The surface covered by the nanobody was a patch of β-strands and adjoining loops on a PilZ domain-containing protein from an Acidobacteriota bacterium. It mixed aromatic side chains, exposed backbone and charges of both signs. All structures and effects described here came from computation, with designs compared by their interface scores, and none was tested by experiment.

The target sequence was: MTAPAPKRSSRSRRRFPRYQLDIRIVVHVFRAGVNSTVWGRSTVIGQEGIGGTLTGDLEVGEVVGLEFTLPLSRQPTKLRAIVRYKNGFQYGLEFLAMDAMQREAIRRACGILPLSS

The starting nanobody was: EVQLVESGGGLVRAGGSLRLSCAASLRTSSSRIRNRGWFRQDPGKEREFVAAINWRDGNPSYPDSVKGRFTISKDNARNAVYLQMNNLKPEDTAVYYCAVKAIDEEGGRKANYWGQGTQVTVSS

The two are predicted to dock like this:
Amino acid sequence: MTAPAPKRSSRSRRRFPRYQLDIRIVVHVFRAGVNSTVWGRSTVIGQEGIGGTLTGDLEVGEVVGLEFTLPLSRQPTKLRAIVRYKNGFQYGLEFLAMDAMQREAIRRACGILPLSS
Amino acid sequence: EVQLVESGGGLVRAGGSLRLSCAASLRTSSSRIRNRGWFRQDPGKEREFVAAINWRDGNPSYPDSVKGRFTISKDNARNAVYLQMNNLKPEDTAVYYCAVKAIDEEGGRKANYWGQGTQVTVSS
């Protein structure tokens, strides 16, 4: 990815803004009783999801474990996410079932990050 | 399945240029290369995305760290992908891996394939 796109296509609607974030992400995949790990780096984050590039192949609709360490956090954020978007090596993942501490950590990080527009 | 061979790595001074090449060979006639890209890896770290080109619309993508300096291109007739790297910096030092997503049209199977890697070293 060169620069964050100013926005998605004219057909896209977002409920929450996205922010630029370049951090390591780890994706834990469980298929057919086998655990595996996919690595990547984020490009954007928002209140409801994270986007980035991954070294493995995931399918849209797949539920995965997701791990990353946010700015202003000392501990990794670990949560489930669902693959909503895939374009080549780029993926968009929507966060699932966040607790209040996880929501707050994301909100705090977004408060200090540049908007992706 | 797909085999990938990178070439073009080496030692270059900061500010210099290198051009990486990746040749793909398909093992079966039902296999098709979809997305082509480059990743790089520092020792002890995970592979980092560098560039990709979308098979459908041909649009390239890059992270901010290489934007304006690196250019990905492809040659469909030769099943090749290239990475032109200009204004190289010491932090670009890494093993560079060619990556493709390929699909077997008969089986619908999709997989990522990787080359062996080529070393790029940028000295100050």

Residues were numbered sequentially along each chain, without an antibody numbering scheme. On the target, the strands contributed R24, W39, T53, L54, K86, Q90 and Y91, and the loops contributed T55, G56, D57, E59, G88 and F89. Each mutant was made from the best design so far, the incumbent, and compared with it. Every replacement was in the nanobody. The starting design served as the first incumbent, although it could not be placed on the target with confidence.

The first mutant carried K101I in CDR3. With the starting pose uncertain, the lysine had no contacts that could be assigned. The mutant was inferior by the score, and its own placement was no more certain. Isoleucine exchanged a long, flexible, charged side chain for a branched hydrocarbon, so the loss suggested that the charge or reach of the lysine was useful.

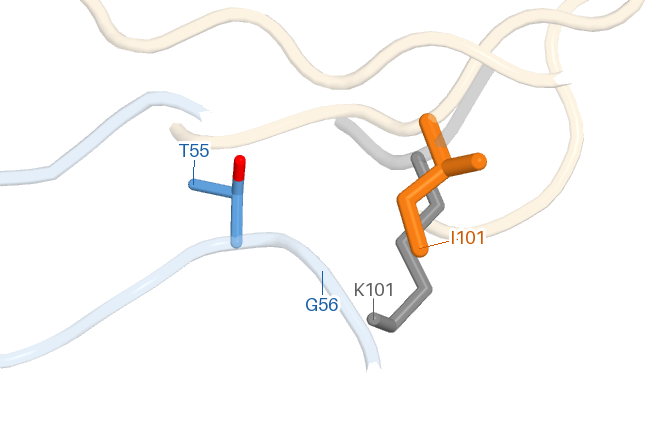
K101I is shown near target T55 and G56, with the earlier binder superposed on the mutant's pose, the old side chain in gray, the new one in orange and target residues in blue. The close-ups each come from a single predicted structure, whose polar contacts are dashed; the text counts only contacts that most of the models share.

Next, A99Q and K101R were made together in CDR3, where neither original residue had a known partner. By the score, this pair was inferior to the starting design, and the pose remained unresolved. Arginine preserved the positive charge, so charge at 101 was not enough to ensure a good result, but the larger glutamine at 99 could equally have caused the loss.

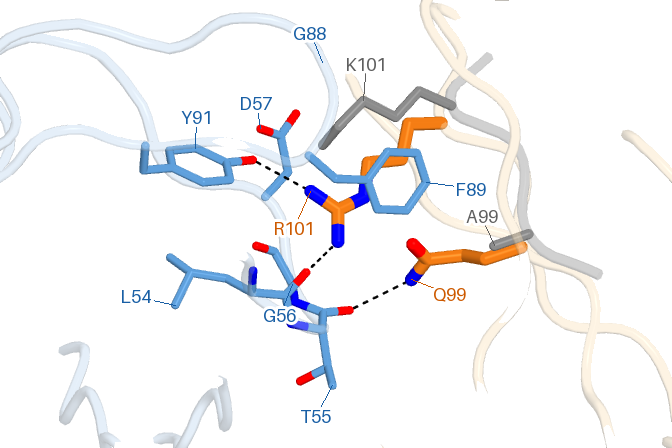
K101R and A99Q are shown with target L54, T55, G56, D57, G88, F89 and Y91.

N112H put an imidazole ring in place of a CDR3 amide whose contacts were likewise undefined. The score was essentially unchanged. The histidine brought no dependable pose, leaving nothing structural to interpret, and it was not kept.

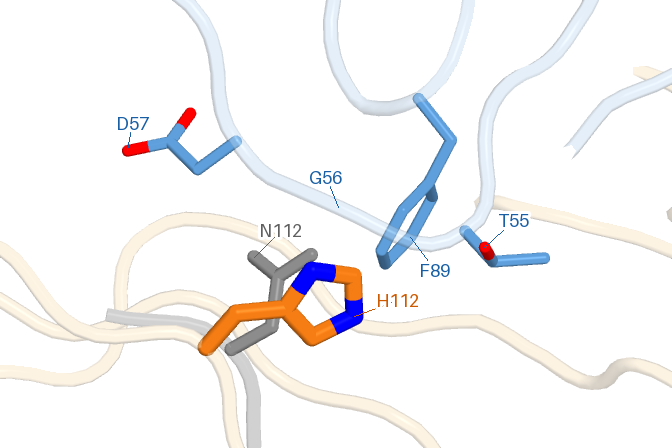
N112H is shown with target T55, G56, D57 and F89.

Another mutant trimmed two small residues, through S61A in CDR2 and A99G in CDR3. Neither had an established contact. It came out inferior by the score and still lacked a reliable placement. Removing the alanine methyl might have cost packing or loosened the base of CDR3, though that effect could not be separated from the loss of the serine hydroxyl.

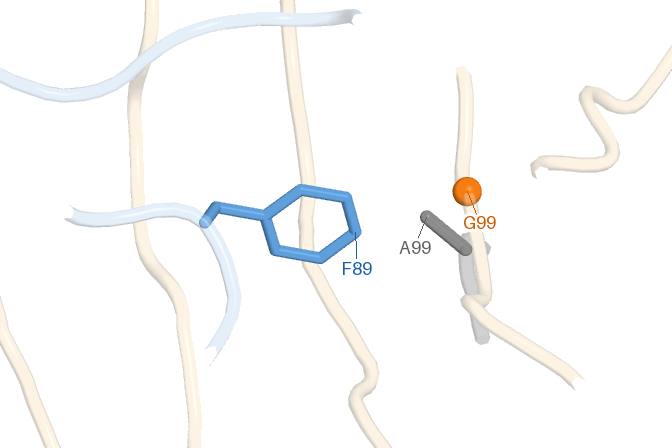
A99G is shown beside target F89.

K101L was then combined with N112T, again at CDR3 positions with no assignable partners. The score marked this mutant as inferior, and its binding mode stayed uncertain. Leucine, like isoleucine, could make neither a salt bridge nor a side-chain hydrogen bond. The resemblance to K101I made position 101 the likelier cause and left the value of the threonine open.

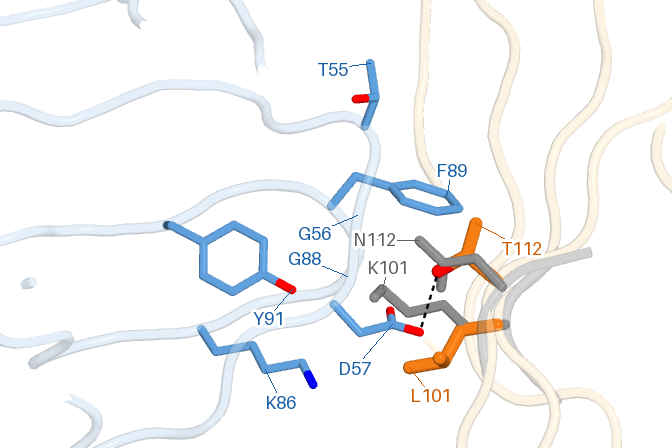
K101L and N112T are shown with target T55, G56, D57, K86, G88, F89 and Y91.

N112T was also paired with R109G, which removed a CDR3 arginine whose surroundings were as undefined as those of N112. This mutant was superior by the score and became the incumbent. It also had an interpretable pose, in which nanobody T112 hydrogen-bonded to target D57 through both its backbone and its side chain. G109 made no lasting contact. A backbone NH and a nearby hydroxyl are well suited to holding a carboxylate, which made the threonine a plausible source of the gain. The glycine might have helped by freeing the loop or removing a charge, however, and neither replacement was tested alone.

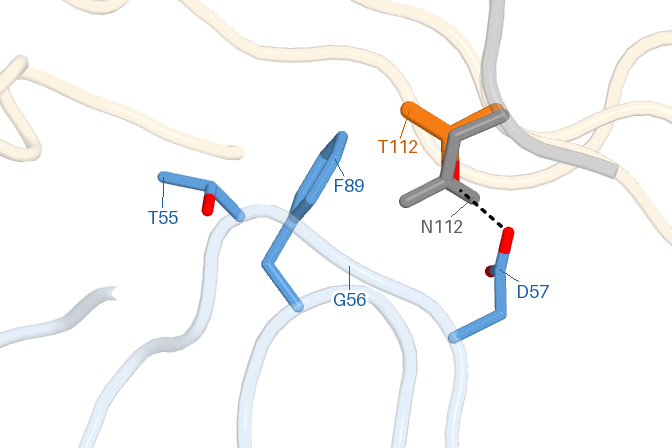
N112T is shown with target T55, G56, D57 and F89.

With both replacements carried forward, G37N in CDR1 was tried alongside A52I in CDR2. The glycine had just grazed target F89, and the alanine had rested against the same residue. The mutant was far inferior by the score, and the pose could no longer be trusted. Both replacements added bulk around one aromatic ring, so either or both probably filled the space that F89 needed.

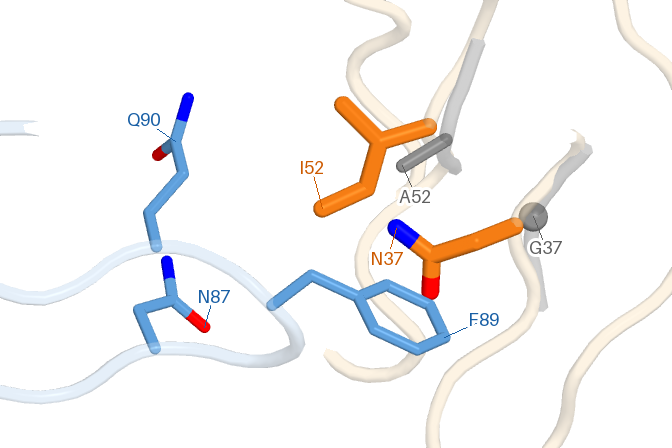
A52I and G37N are shown with target N87, F89 and Q90, with the mutant superposed on the incumbent's pose.

S61T and V100S followed. S61 in CDR2 had no persistent partner on the target, while V100 in CDR3 lay at the very edge of F89. The score hardly distinguished this mutant from the incumbent, which stayed. T61 remained out of contact and S100 kept the faint touch on F89, while a hydrogen bond from nanobody N54 to target N87 disappeared. Apparently neither that bond nor the hydrophobic character of V100 counted for much.

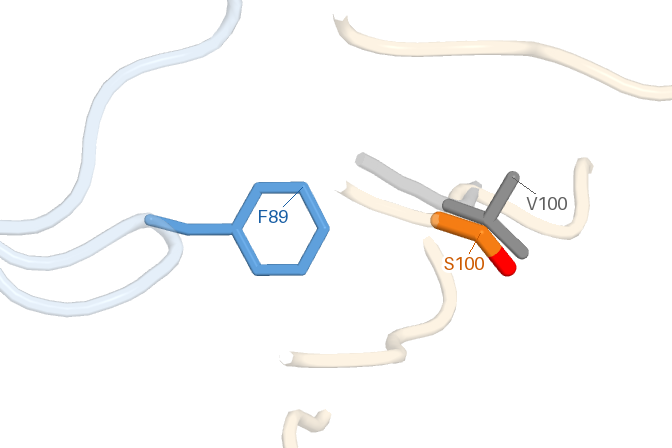
V100S is shown beside target F89.

The next mutant joined R36F in CDR1 to K110T in CDR3. The arginine had only brushed target F89, and the lysine had sat close to another positive charge, target K86. It proved superior by the score, and both replacements were retained. F36 touched F89 as lightly as the arginine had, T110 made slight contact with target D57 and E59, and the bond from nanobody N54 to target N87 was again lost. Relief of repulsion from K86 was the most natural explanation, although a contribution from position 36 could not be excluded.

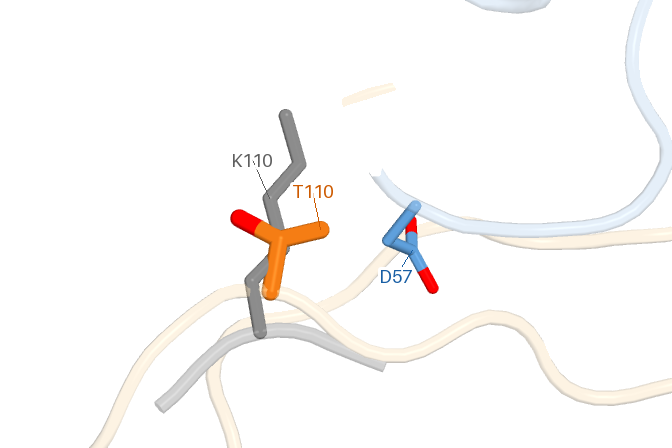
K110T is shown near target D57, with the earlier binder superposed on the mutant's pose.

A111K was made alone, at a CDR3 alanine in marginal contact with target D57. By the score the lysine was superior, and this mutant took over as the incumbent. Its contact with D57 was still marginal, with no salt bridge, so the contacts did not explain the gain. A longer-range attraction to the acidic D57 and E59 was one possibility.

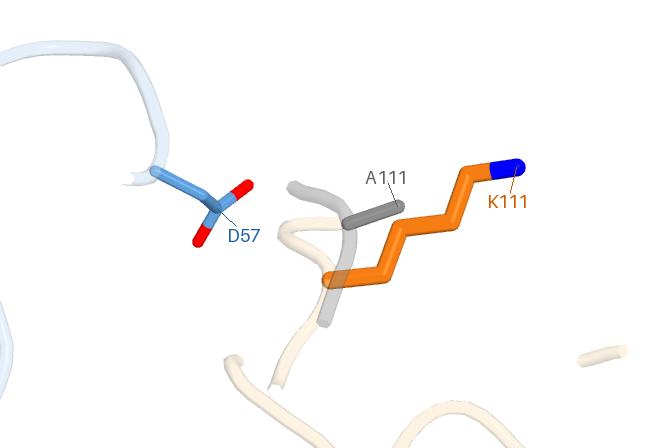
A111K is shown beside target D57.

Two CDR1 replacements, N35T and G37N, were then tested together. N35 had lain against target G88, and G37 had skimmed F89. The result was far inferior by the score, with no reliable pose left. This second large loss involving G37N strengthened the suspicion that position 37 had no room for a side chain. A branched threonine might also have fitted poorly against the backbone at G88.

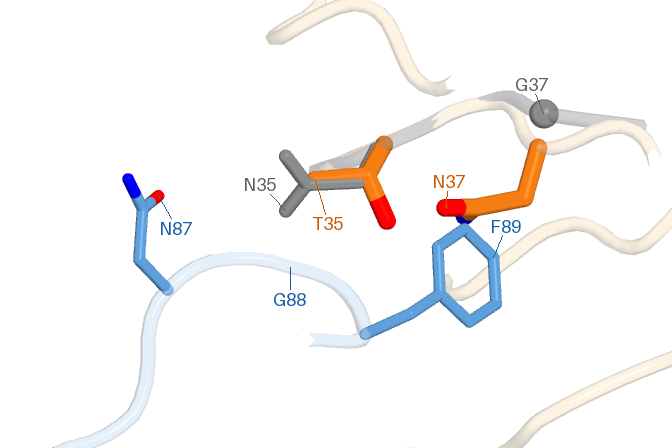
N35T and G37N are shown with target N87, G88 and F89, with the mutant superposed on the incumbent's pose.

G37W in CDR1 was paired with K101M in CDR3. The glycine had only its light touch on target F89, whereas the lysine had formed a salt bridge with D57, hydrogen-bonded to Y91 and the backbone of G56, and leaned against G88 and F89. The score placed this mutant far below the incumbent, and its position on the target became uncertain. Methionine could imitate the hydrocarbon stem of lysine but not its charged tip, and tryptophan probably crowded F89. Either could have been enough. The network around K101 also offered a likely reason for the earlier losses with isoleucine and leucine, while arginine's broader tip might have fitted it poorly.

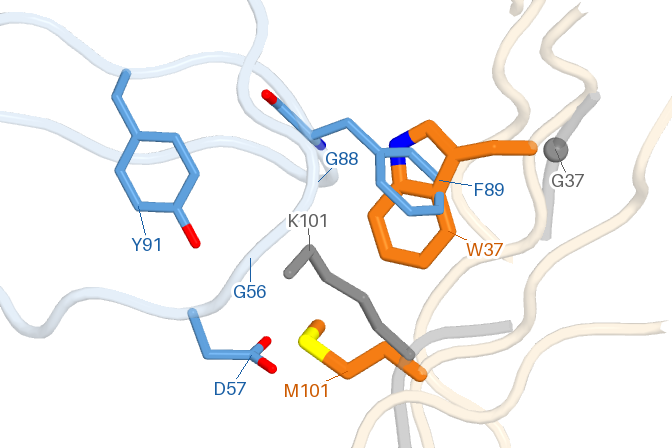
K101M and G37W are shown with target G56, D57, G88, F89 and Y91, with the mutant superposed on the incumbent's pose.

N35D and F36L changed adjacent CDR1 residues, the asparagine that lay against target G88 and the phenylalanine on the fringe of F89. This combination was superior by the score and was carried forward. D35 and L36 kept the contacts of their predecessors. Elsewhere, nanobody framework residue E46 came to rest against target W39, and nanobody K101 lost its hydrogen bond to the G56 backbone, which suggested a small shift in how the binder sat. Aspartate has nearly the shape of asparagine and probably preserved the fit at G88, but the gain could not be assigned to either replacement.

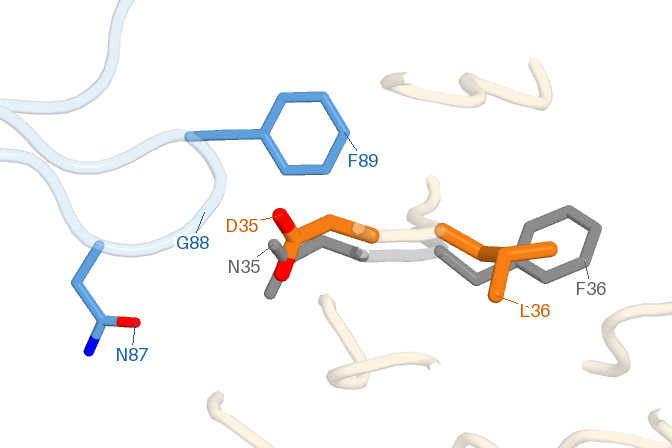
N35D and F36L are shown with target N87, G88 and F89.

L36F restored the CDR1 phenylalanine, this time together with E105Y in CDR3. The leucine had been in slight contact with target F89, and the glutamate had no regular partner. The mutant was inferior by the score. F36 again only brushed F89, and Y105 found nothing to hold. Nanobody K101 regained its bond to target G56 and nanobody E46 left target W39, reversing the previous shift. Nanobody T110 also lost the hydrogen bonds that it made in the incumbent, to target D57 and, through backbone, to E59. The reversal hinted that position 36 influenced the seating of the binder, although the tyrosine might have disturbed CDR3.

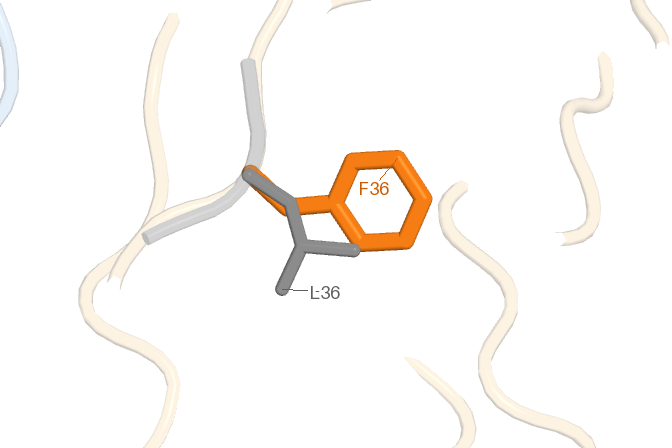
L36F is shown, with no target residue near enough to be drawn.

G107T added a side chain to a CDR3 glycine that had no consistent contact with the target. The two designs were about level by the score, and the incumbent stayed. The threonine did not engage the target either, as would be expected for a tolerant position outside the interface.

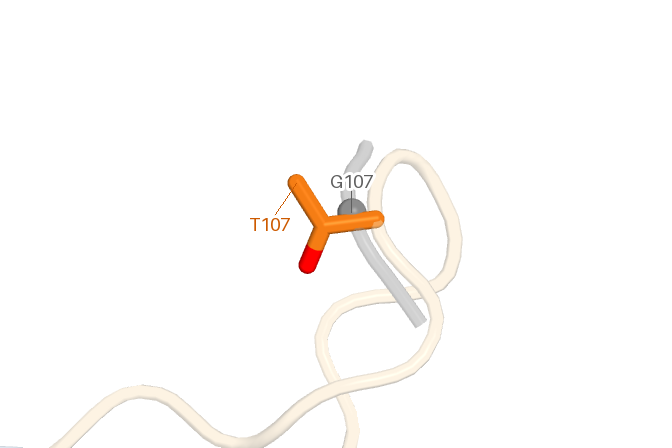
G107T is shown, with no target residue near enough to be drawn.

The best design overall was the one reached with N35D and F36L. Relative to the start it carried N35D, R36L, R109G, K110T, A111K and N112T. It was far superior to the starting design by the score, and its interface was predicted with confidence.

Its sequence was: EVQLVESGGGLVRAGGSLRLSCAASLRTSSSRIRDLGWFRQDPGKEREFVAAINWRDGNPSYPDSVKGRFTISKDNARNAVYLQMNNLKPEDTAVYYCAVKAIDEEGGGTKTYWGQGTQVTVSS

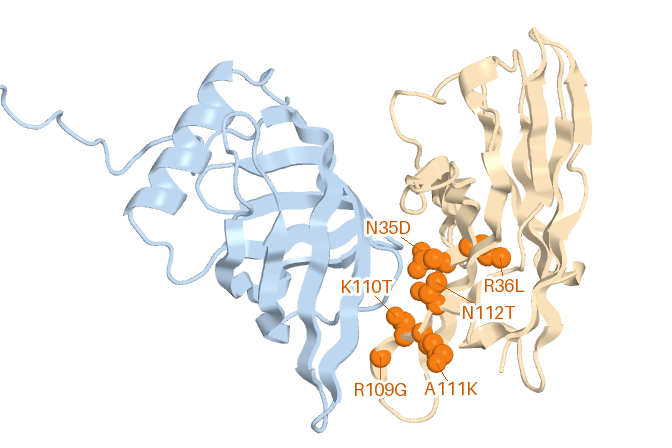
The whole final complex is shown with the target in pale blue, the binder in pale orange and the side chains that differ from the start as orange spheres.

Taken together, the predictions favored a binder that enclosed target F89 and supplied hydrogen-bond donors to target D57. Nanobody F39, A52, A99 and the stem of K101 surrounded F89, while D35 and K101 lay against G88. The tip of K101 paired with D57 and bonded to Y91. Threonines suited the polar part of the site, with T112 holding D57 twice and T110 bonding to D57, K86 and, through backbone, E59. The framework extended the interface, setting F39 and W114 against target T55, F49 against T53, and E46 against W39 and R24, with a salt bridge to the latter.

The predictions also favored keeping nanobody G37, A52 and A99 as they were, although each was changed only in double mutants. Lysine was preferred at 101 and over alanine at 111, and the best design paired aspartate at 35 with leucine at 36. The things to avoid, on this computed evidence, were added bulk around target F89, a hydrophobic residue in place of nanobody K101, and probably a positive charge at nanobody position 110, next to target K86.